Side-chain replacements in a nanobody designed against the flavin prenyltransferase UbiX

The starting design is a nanobody (VHH) modelled against a short helix-and-loop stretch of UbiX from Planctomycetota. All structures and binding changes described here are computational predictions, not experimental observations.

Target sequence: MITGIRIARAYGRRVRCGMRFVLGISGASGACFPLRLLDVLCPEHEVHVVVSDYGKRLLHDEGPGVDALARPGVVMHPHKDVGASIASGSFRHDGMVVLPCSSTSLAAIATGAGSNLLCRAAMVTMKERRRLILCHRETPLSLVDIENMRQVTLAGAVVCPLNPGYYLQPTSIDDLVDFLVARILDLLGVEHDVGRRWN

Starting binder sequence: QVQLQESGGGLVQAGGSLRLSCAASGSIFSDLGMGWYRQAPGKQRELVAHSNKKGKIYYADSVKGRFTISRDNAKNTVYLQMNSLKPEDTAVYYCNAEILDEDDILESYWGQGTQVTVSS

The predicted pose of the binder on its target:
């Protein structure tokens, strides 16, 4: 058996062994999103996590703290460790998500000016033509935000802003979180049952 | 610098209850995000429950409905009420505190741990 692929133990489906992802957490509102994404991905999938300094503040202010990210399936990387494996093109992964993506991180990725591990991993992901999903959160948008979104899109990233749809008749904040997490999982190519989806 | 002292661990039969206490000193208690983590032999430390400084509460799925975190501001103490205990809850339980310092650097503090053992 190569790559860990198994023919499905369930009716009629191929079931792939766990995928490998990179998750960047930066300082925009929305700590609930990366926590929910990890709950869905782990432990089946391996997730390499890097948190910016302002991302740590986000988790402190809105969430259960940075230490709560640790769980089976998670590999934590210090954001100042620019020599970490996720900063190398030889580290193969199935996609990177920046969730939330702050305007500062978006700008750094768009221009190549970032020096921390989160931004380096994102820039490597783009140059290797791997999936990069930038979940920007800001309202209203500045012209600078819009220009940076254009630039990363031209470079091959997907801008997936934290703008939920309402057509699935949400009745709680958790429904809105699941809407966006489901879209992120779809962009990553992950099989899931998150949210109200017609399958 | 925040100092944390846990108490209340011990040996209990499955189905029983324990209440853990963590007294905090060295900072304004209302500025602390407070939580409980546990570590079983050979396993990673994992979140059990967390109460952030704004009062939002988080539980691990494995303890929802059985464990309750609460705070007593007069005593600068956070509690973990553990009901319907199972052998899989056996671990060292650590109190955790988080605070942003004056330079917006996140500081994390840990107690020494208290053993909880649940026999079948």
């Amino acid at each position: 058996m190569i790559t860990g692929i198994r023919i499905a133990r369930a009716y009629g489906r191929r079931v792939r062994c766990g995928m490998r992802f990179v998750l960047g957490i930066s300082g925009a509102s929305g700590a609930c999103f990366p926590l929910r994404l990890l709950d869905v991905l782990c432990p089946e999938h391996e997730v390499h996590v890097v948190v910016s300094d302002y991302g740590k503040r986000l988790l402190h202010d809105e969430g259960p703290g940075v230490d709560a990210l640790a769980r089976p399936g998670v590999v934590m990387h210090p954001h100042k460790d620019v020599g970490a494996s996720i900063a190398s093109g030889s580290f193969r992964h199935d996609g990177m998500v920046v969730l939330p993506c702050s305007s500062t991180s978006l700008a750094a990725i768009a221009t190549g000016a970032g020096s921390n591990l989160l931004c380096r991993a994102a820039m490597v992901t783009m140059k290797e033509r791997r999936r990069l999903i930038l979940c920007h959160r800001e309202t209203p948008l500045s012209l600078v935000d819009i220009e940076n979104m254009r630039q990363v899109t031209l470079a091959g990233a997907v801008v997936c802003p934290l703008n939920p749809g309402y057509y699935l008749q949400p009745t709680s904040i958790d429904d809105l979180v699941d809407f966006l997490v489901a879209r992120i999982l779809d962009l990553l190519g992950v099989e899931h049952d998150v949210g109200r989806r017609w399958n | 610098q925040v100092q944390l002292q846990e108490s209340g661990g011990g040996l209990v039969q499955a189905g029983g209850s324990l209440r853990l206490s963590c007294a905090a000193s060295g900072s304004i208690f209302s500025d602390l995000g407070m939580g409980w983590y546990r570590q079983a032999p050979g396993k990673q430390r994992e979140l059990v429950a967390h109460s952030n400084k704004k009062g939002k509460i988080y539980y691990a799925d494995s303890v929802k409905g059985r464990f309750t975190i609460s705070r007593d501001n007069a005593k600068n103490t956070v509690y973990l009420q553990m009901n319907s205990l199972k052998p899989e809850d056996t671990a060292v339980y650590y109190c955790n505190a988080e605070i942003l310092d004056e330079d917006d650097i996140l500081e994390s503090y840990w107690g020494q741990g208290t053993q909880v053992t649940v026999s079948s």

Numbering is sequential along each chain and follows no antibody convention. In the binder's CDR3, L100 and L106 flank target H60, D104 forms a salt bridge with target R57, and E98 and S108 lie along target G65 to D67. In CDR2, H50 and Y58 meet the target loop around P64, while K53 pairs with target D61. Framework residues Y37, L47 and W110 cover the target's D67 and A68. Each variant is compared with the baseline, the best design up to that point.

After I99V, the predicted interface is about as stable as before. This CDR3 residue only grazes target H60, whether isoleucine or valine, so the missing methyl group probably contributes little. The baseline keeps I99.

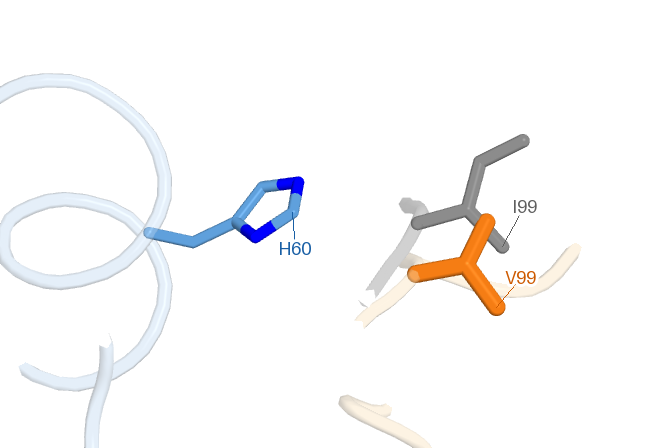
Binder replacement I99V near target H60, with the old side chain in gray, the new one in orange and target residues in blue. Dashes in these pictures mark polar contacts in a single prediction; the text follows the consensus of the predictions, so the two can differ.

The Y58N change seems to hurt predicted binding severely. In CDR2, Y58 rests against target G63 and P64 and hydrogen-bonds to the backbone of E62, whereas the variant cannot be placed reliably on the target. Asparagine can form hydrogen bonds but probably lacks the broad surface needed to cover this loop. Y58 stays.

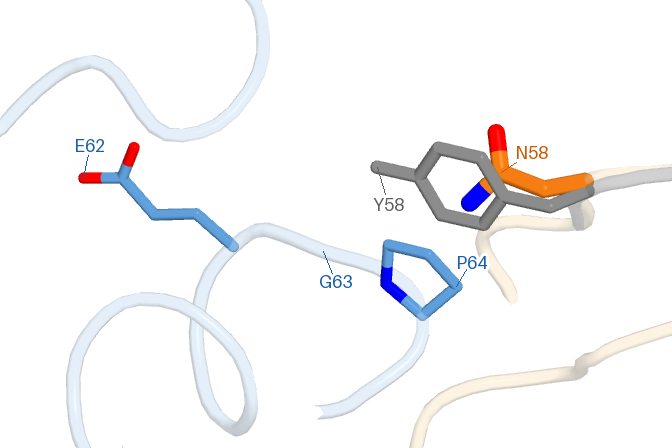
Y58N overlaid on the baseline pose, with target E62, G63 and P64.

For L106V, the computed binding verdict is strongly unfavorable. The CDR3 leucine lies against target H60 and V66, and with valine no dependable binding geometry emerges. Valine is also nonpolar, but it is shorter and may not reach across this patch. The replacement is dropped.

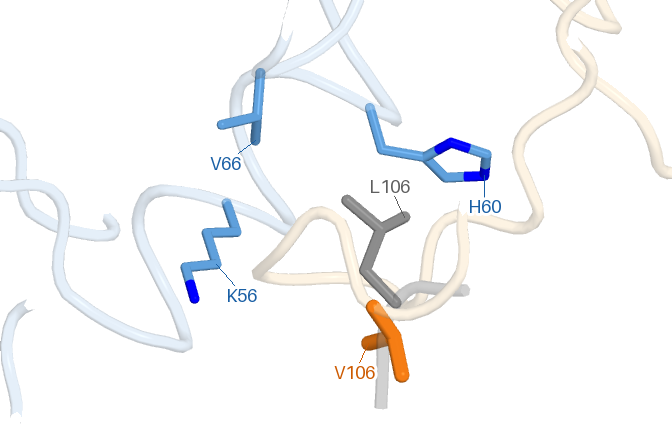
L106V overlaid on the baseline pose, with target K56, H60 and V66.

The interface after L100V is predicted to be far less stable. CDR3 residue L100 leans on R57 and H60 of the target helix, while the variant's position on the target is uncertain. A shorter side chain would plausibly leave that helix face uncovered. L100 is retained.

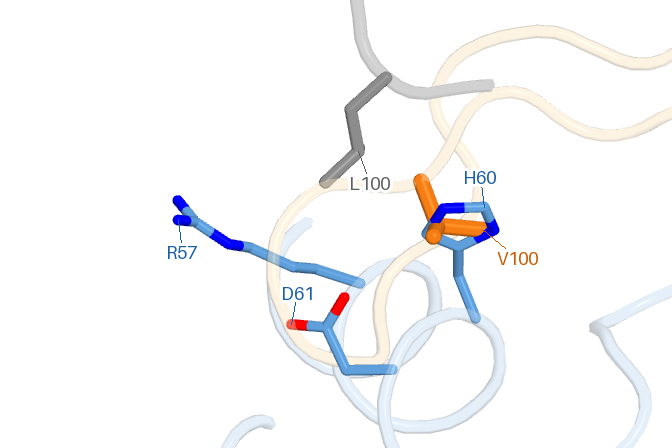
L100V overlaid on the baseline pose, with target R57, H60 and D61.

Y58R appears to do major harm to modelled binding. The tyrosine's contacts with target E62, G63 and P64 give way to a poorly defined complex. Arginine is long and could in principle pair with E62, but a flexible, charged chain seems a poor substitute for a ring against glycine and proline. The baseline is unchanged.

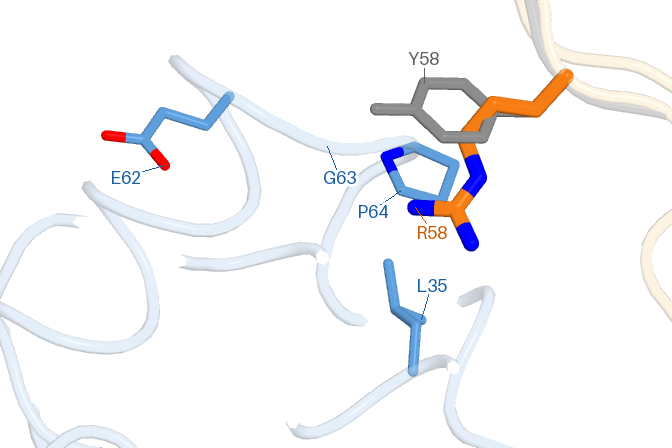
Y58R overlaid on the baseline pose, with target L35, E62, G63 and P64.

The predicted verdict on Y58F is favorable. Phenylalanine gives up the hydrogen bond to the target's E62 backbone and keeps the contact with G63 and P64. Together with the asparagine and arginine results, this suggests that the aromatic ring is what matters, although the contacts do not show why losing the hydroxyl is a gain. Y58F enters the baseline.

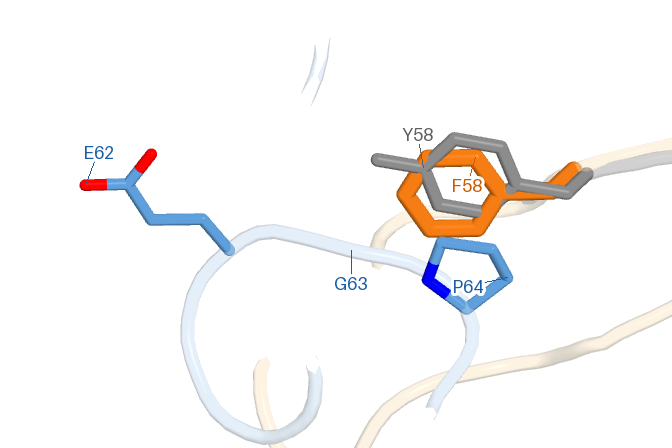
Y58F with target E62, G63 and P64.

With L106E, the modelled interface is much less stable. Leucine's contact with target H60 and V66 is replaced by no well-defined arrangement. Glutamate has the length that valine lacks, but it would bring a charge to a spot that appears to need hydrocarbon. L106 stays.

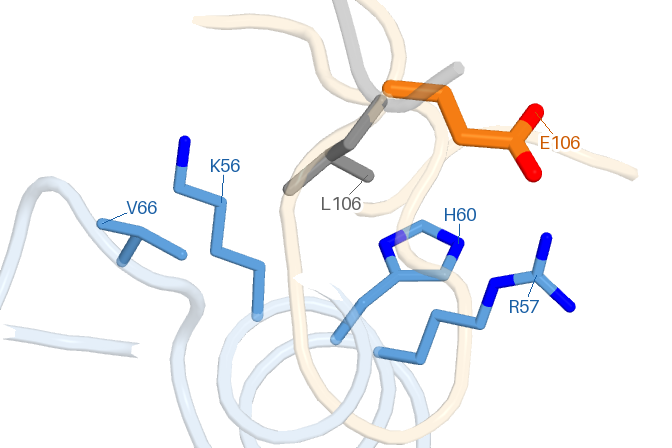
L106E overlaid on the baseline pose, with target K56, R57, H60 and V66.

N96S seems to do little to predicted binding. At the base of CDR3, asparagine brushes target D67, while serine makes no consistent contact. Binder N52 also loses a hydrogen bond to the target's G63 backbone, apparently at little net cost. The baseline keeps N96.

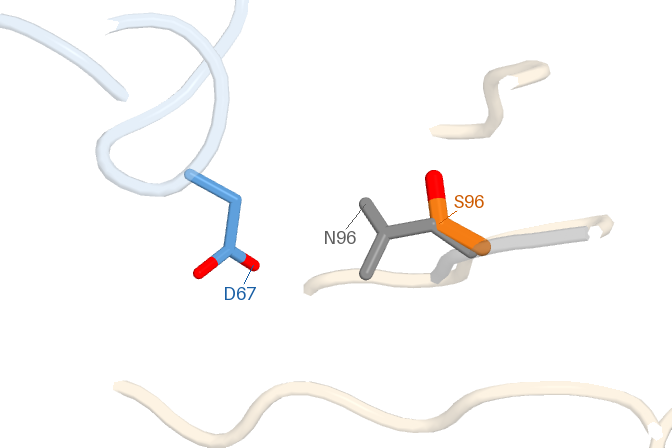
N96S with target D67.

For G33H, the computed verdict is unfavorable. The CDR1 glycine scarcely reaches target H60, and histidine does press against it, but the bond from binder N52 to the G63 backbone disappears. N96S loses that same bond without a clear penalty, so crowding near H60 may be the better explanation. G33 is retained.

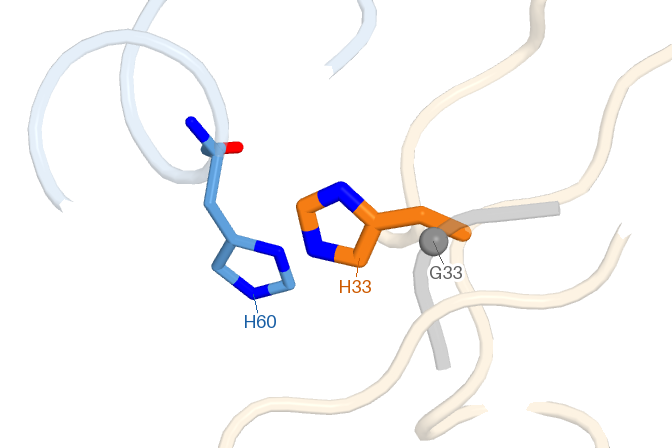
G33H with target H60.

The interface after E107Y is expected to be about as stable as before. Neither side chain at this CDR3 position engages the target consistently, which probably explains why exchanging a charge for a ring matters so little. The replacement is not kept.

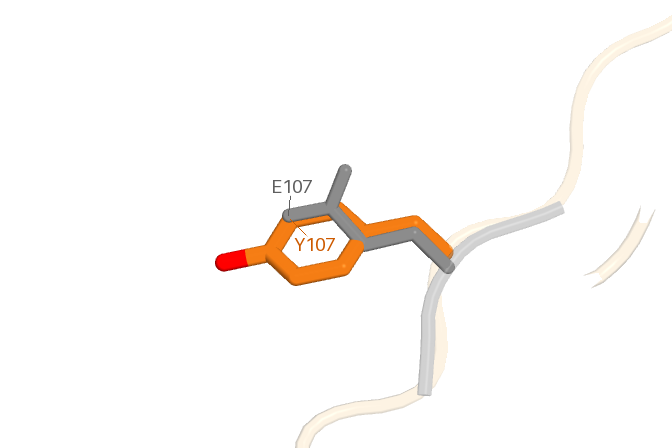
E107Y, with no target residue close enough to be drawn.

The G33V change seems to hurt predicted binding badly. Valine sits against target H60, which glycine hardly meets, and hydrogen bonds appear from binder N96 to target D67 and from binder E98 to the D67 backbone. These added contacts do not explain the decline. As with histidine, the side chain may crowd the site or strain a backbone suited to glycine, and G33 stays.

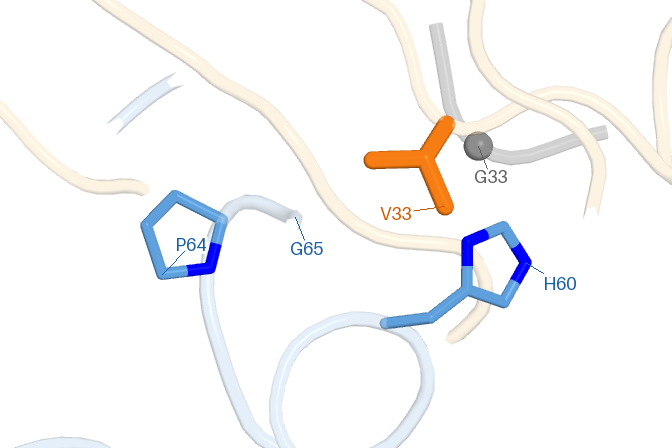
G33V with target H60, P64 and G65.

The modelled verdict on L106A is strongly unfavorable. Alanine removes most of the side chain that covers target H60 and V66, and the variant finds no reliable placement. The valine, glutamate and alanine results all point to a need for both reach and nonpolar character. The baseline keeps L106.

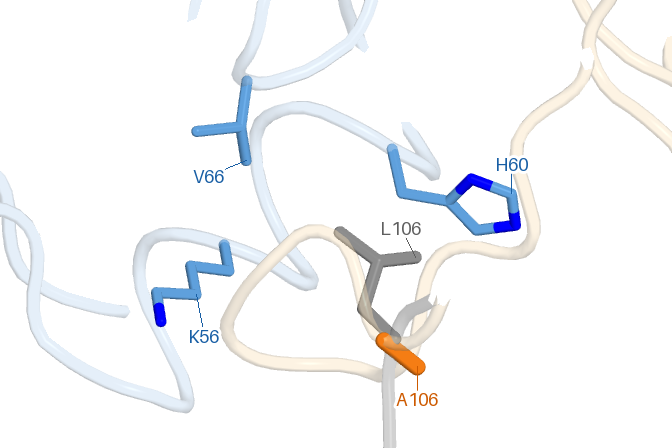
L106A overlaid on the baseline pose, with target K56, H60 and V66.

After K53R, the interface is predicted to be more stable. In the current baseline, this CDR2 lysine rests on target H60 without the salt bridge to D61 seen in the starting design. Arginine keeps the H60 contact and restores the bridge, plausibly because its longer reach and broad charged tip can serve both. Binder K54 also comes to lie against D61, and binder N96 hydrogen-bonds to target D67. K53R joins Y58F in the baseline.

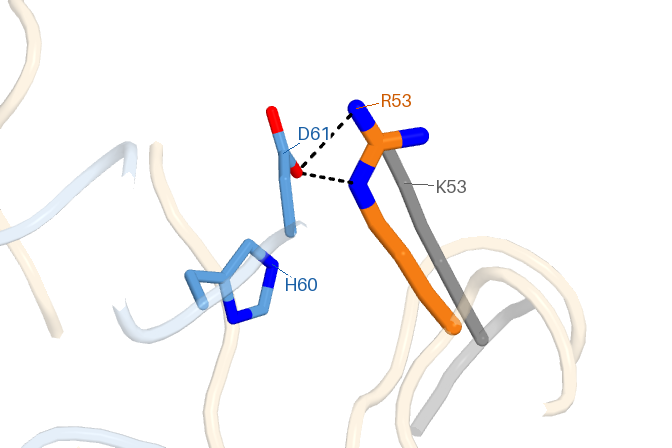
K53R with target H60 and D61.

I57L appears to leave computed binding essentially unchanged. Although it neighbors binder F58 in CDR2, neither isoleucine nor leucine holds a lasting contact with the target. I57 is retained.

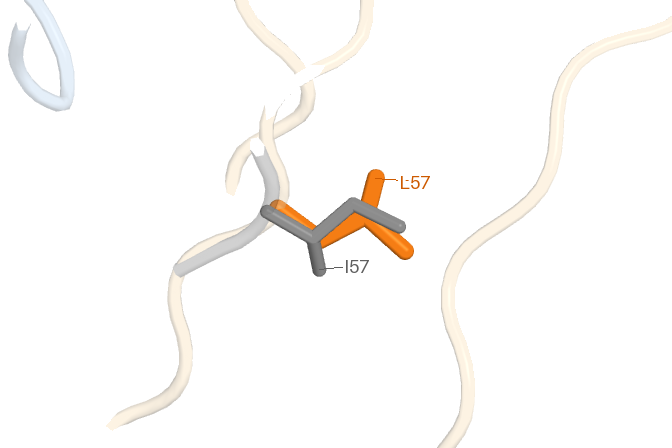
I57L, with no target residue close enough to be drawn.

For L100F, the predicted verdict is favorable. Phenylalanine preserves leucine's contacts with target R57 and H60 and extends to K56, while binder E98 settles against target V66 and D67. A broad ring suits the hydrocarbon stems of lysine and arginine, and the opposite result with valine supports the inference that coverage of this helix matters. L100F is carried forward.

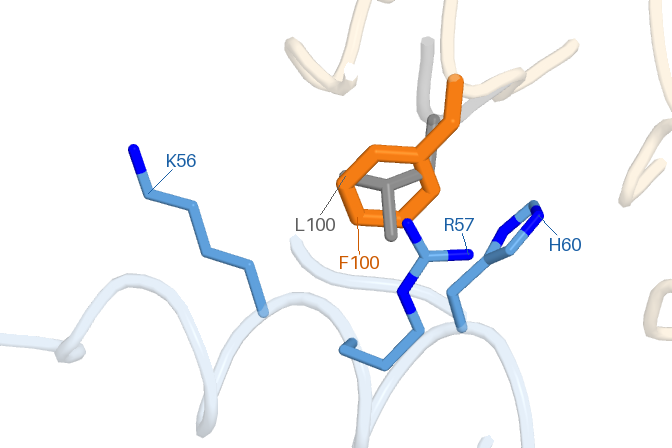
L100F with target K56, R57 and H60.

The best design overall carries K53R+Y58F+L100F. Its interface is modelled with confidence, and its predicted binding is far better than that of the starting design.

Final binder sequence: QVQLQESGGGLVQAGGSLRLSCAASGSIFSDLGMGWYRQAPGKQRELVAHSNRKGKIFYADSVKGRFTISRDNAKNTVYLQMNSLKPEDTAVYYCNAEIFDEDDILESYWGQGTQVTVSS

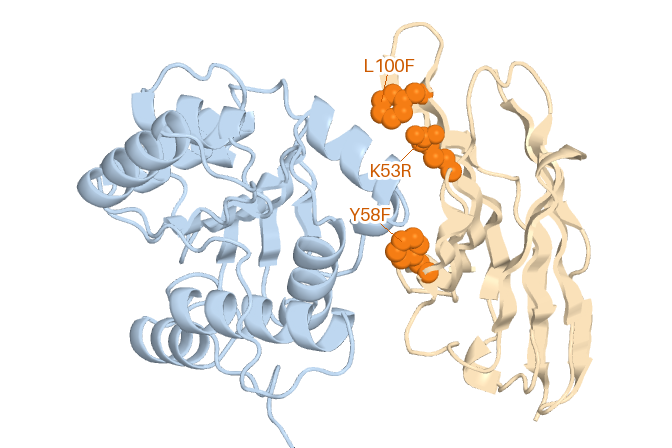
The whole final complex, with the target in pale blue, the binder in pale orange and side chains that differ from the start as orange spheres.

The predictions favor nonpolar coverage of this target at binder positions 58, 100 and 106. Position 58 wants an aromatic ring over target G63 and P64, with phenylalanine preferred to tyrosine. Position 100 wants a large side chain across target K56, R57 and H60, and position 106 does best with leucine against target V66. At the polar edge, arginine is favored at position 53, where it pairs with target D61. Binder Y37, H50, E98, D104, S108 and W110 also hold the modelled interface, but no variant tests them, and the conservative or peripheral replacements at 57, 96, 99 and 107 make little difference. The predictions argue against shortening the side chains at 58, 100 or 106, placing a charge at 58 or 106, or adding bulk at G33, even when it creates new contact with the target.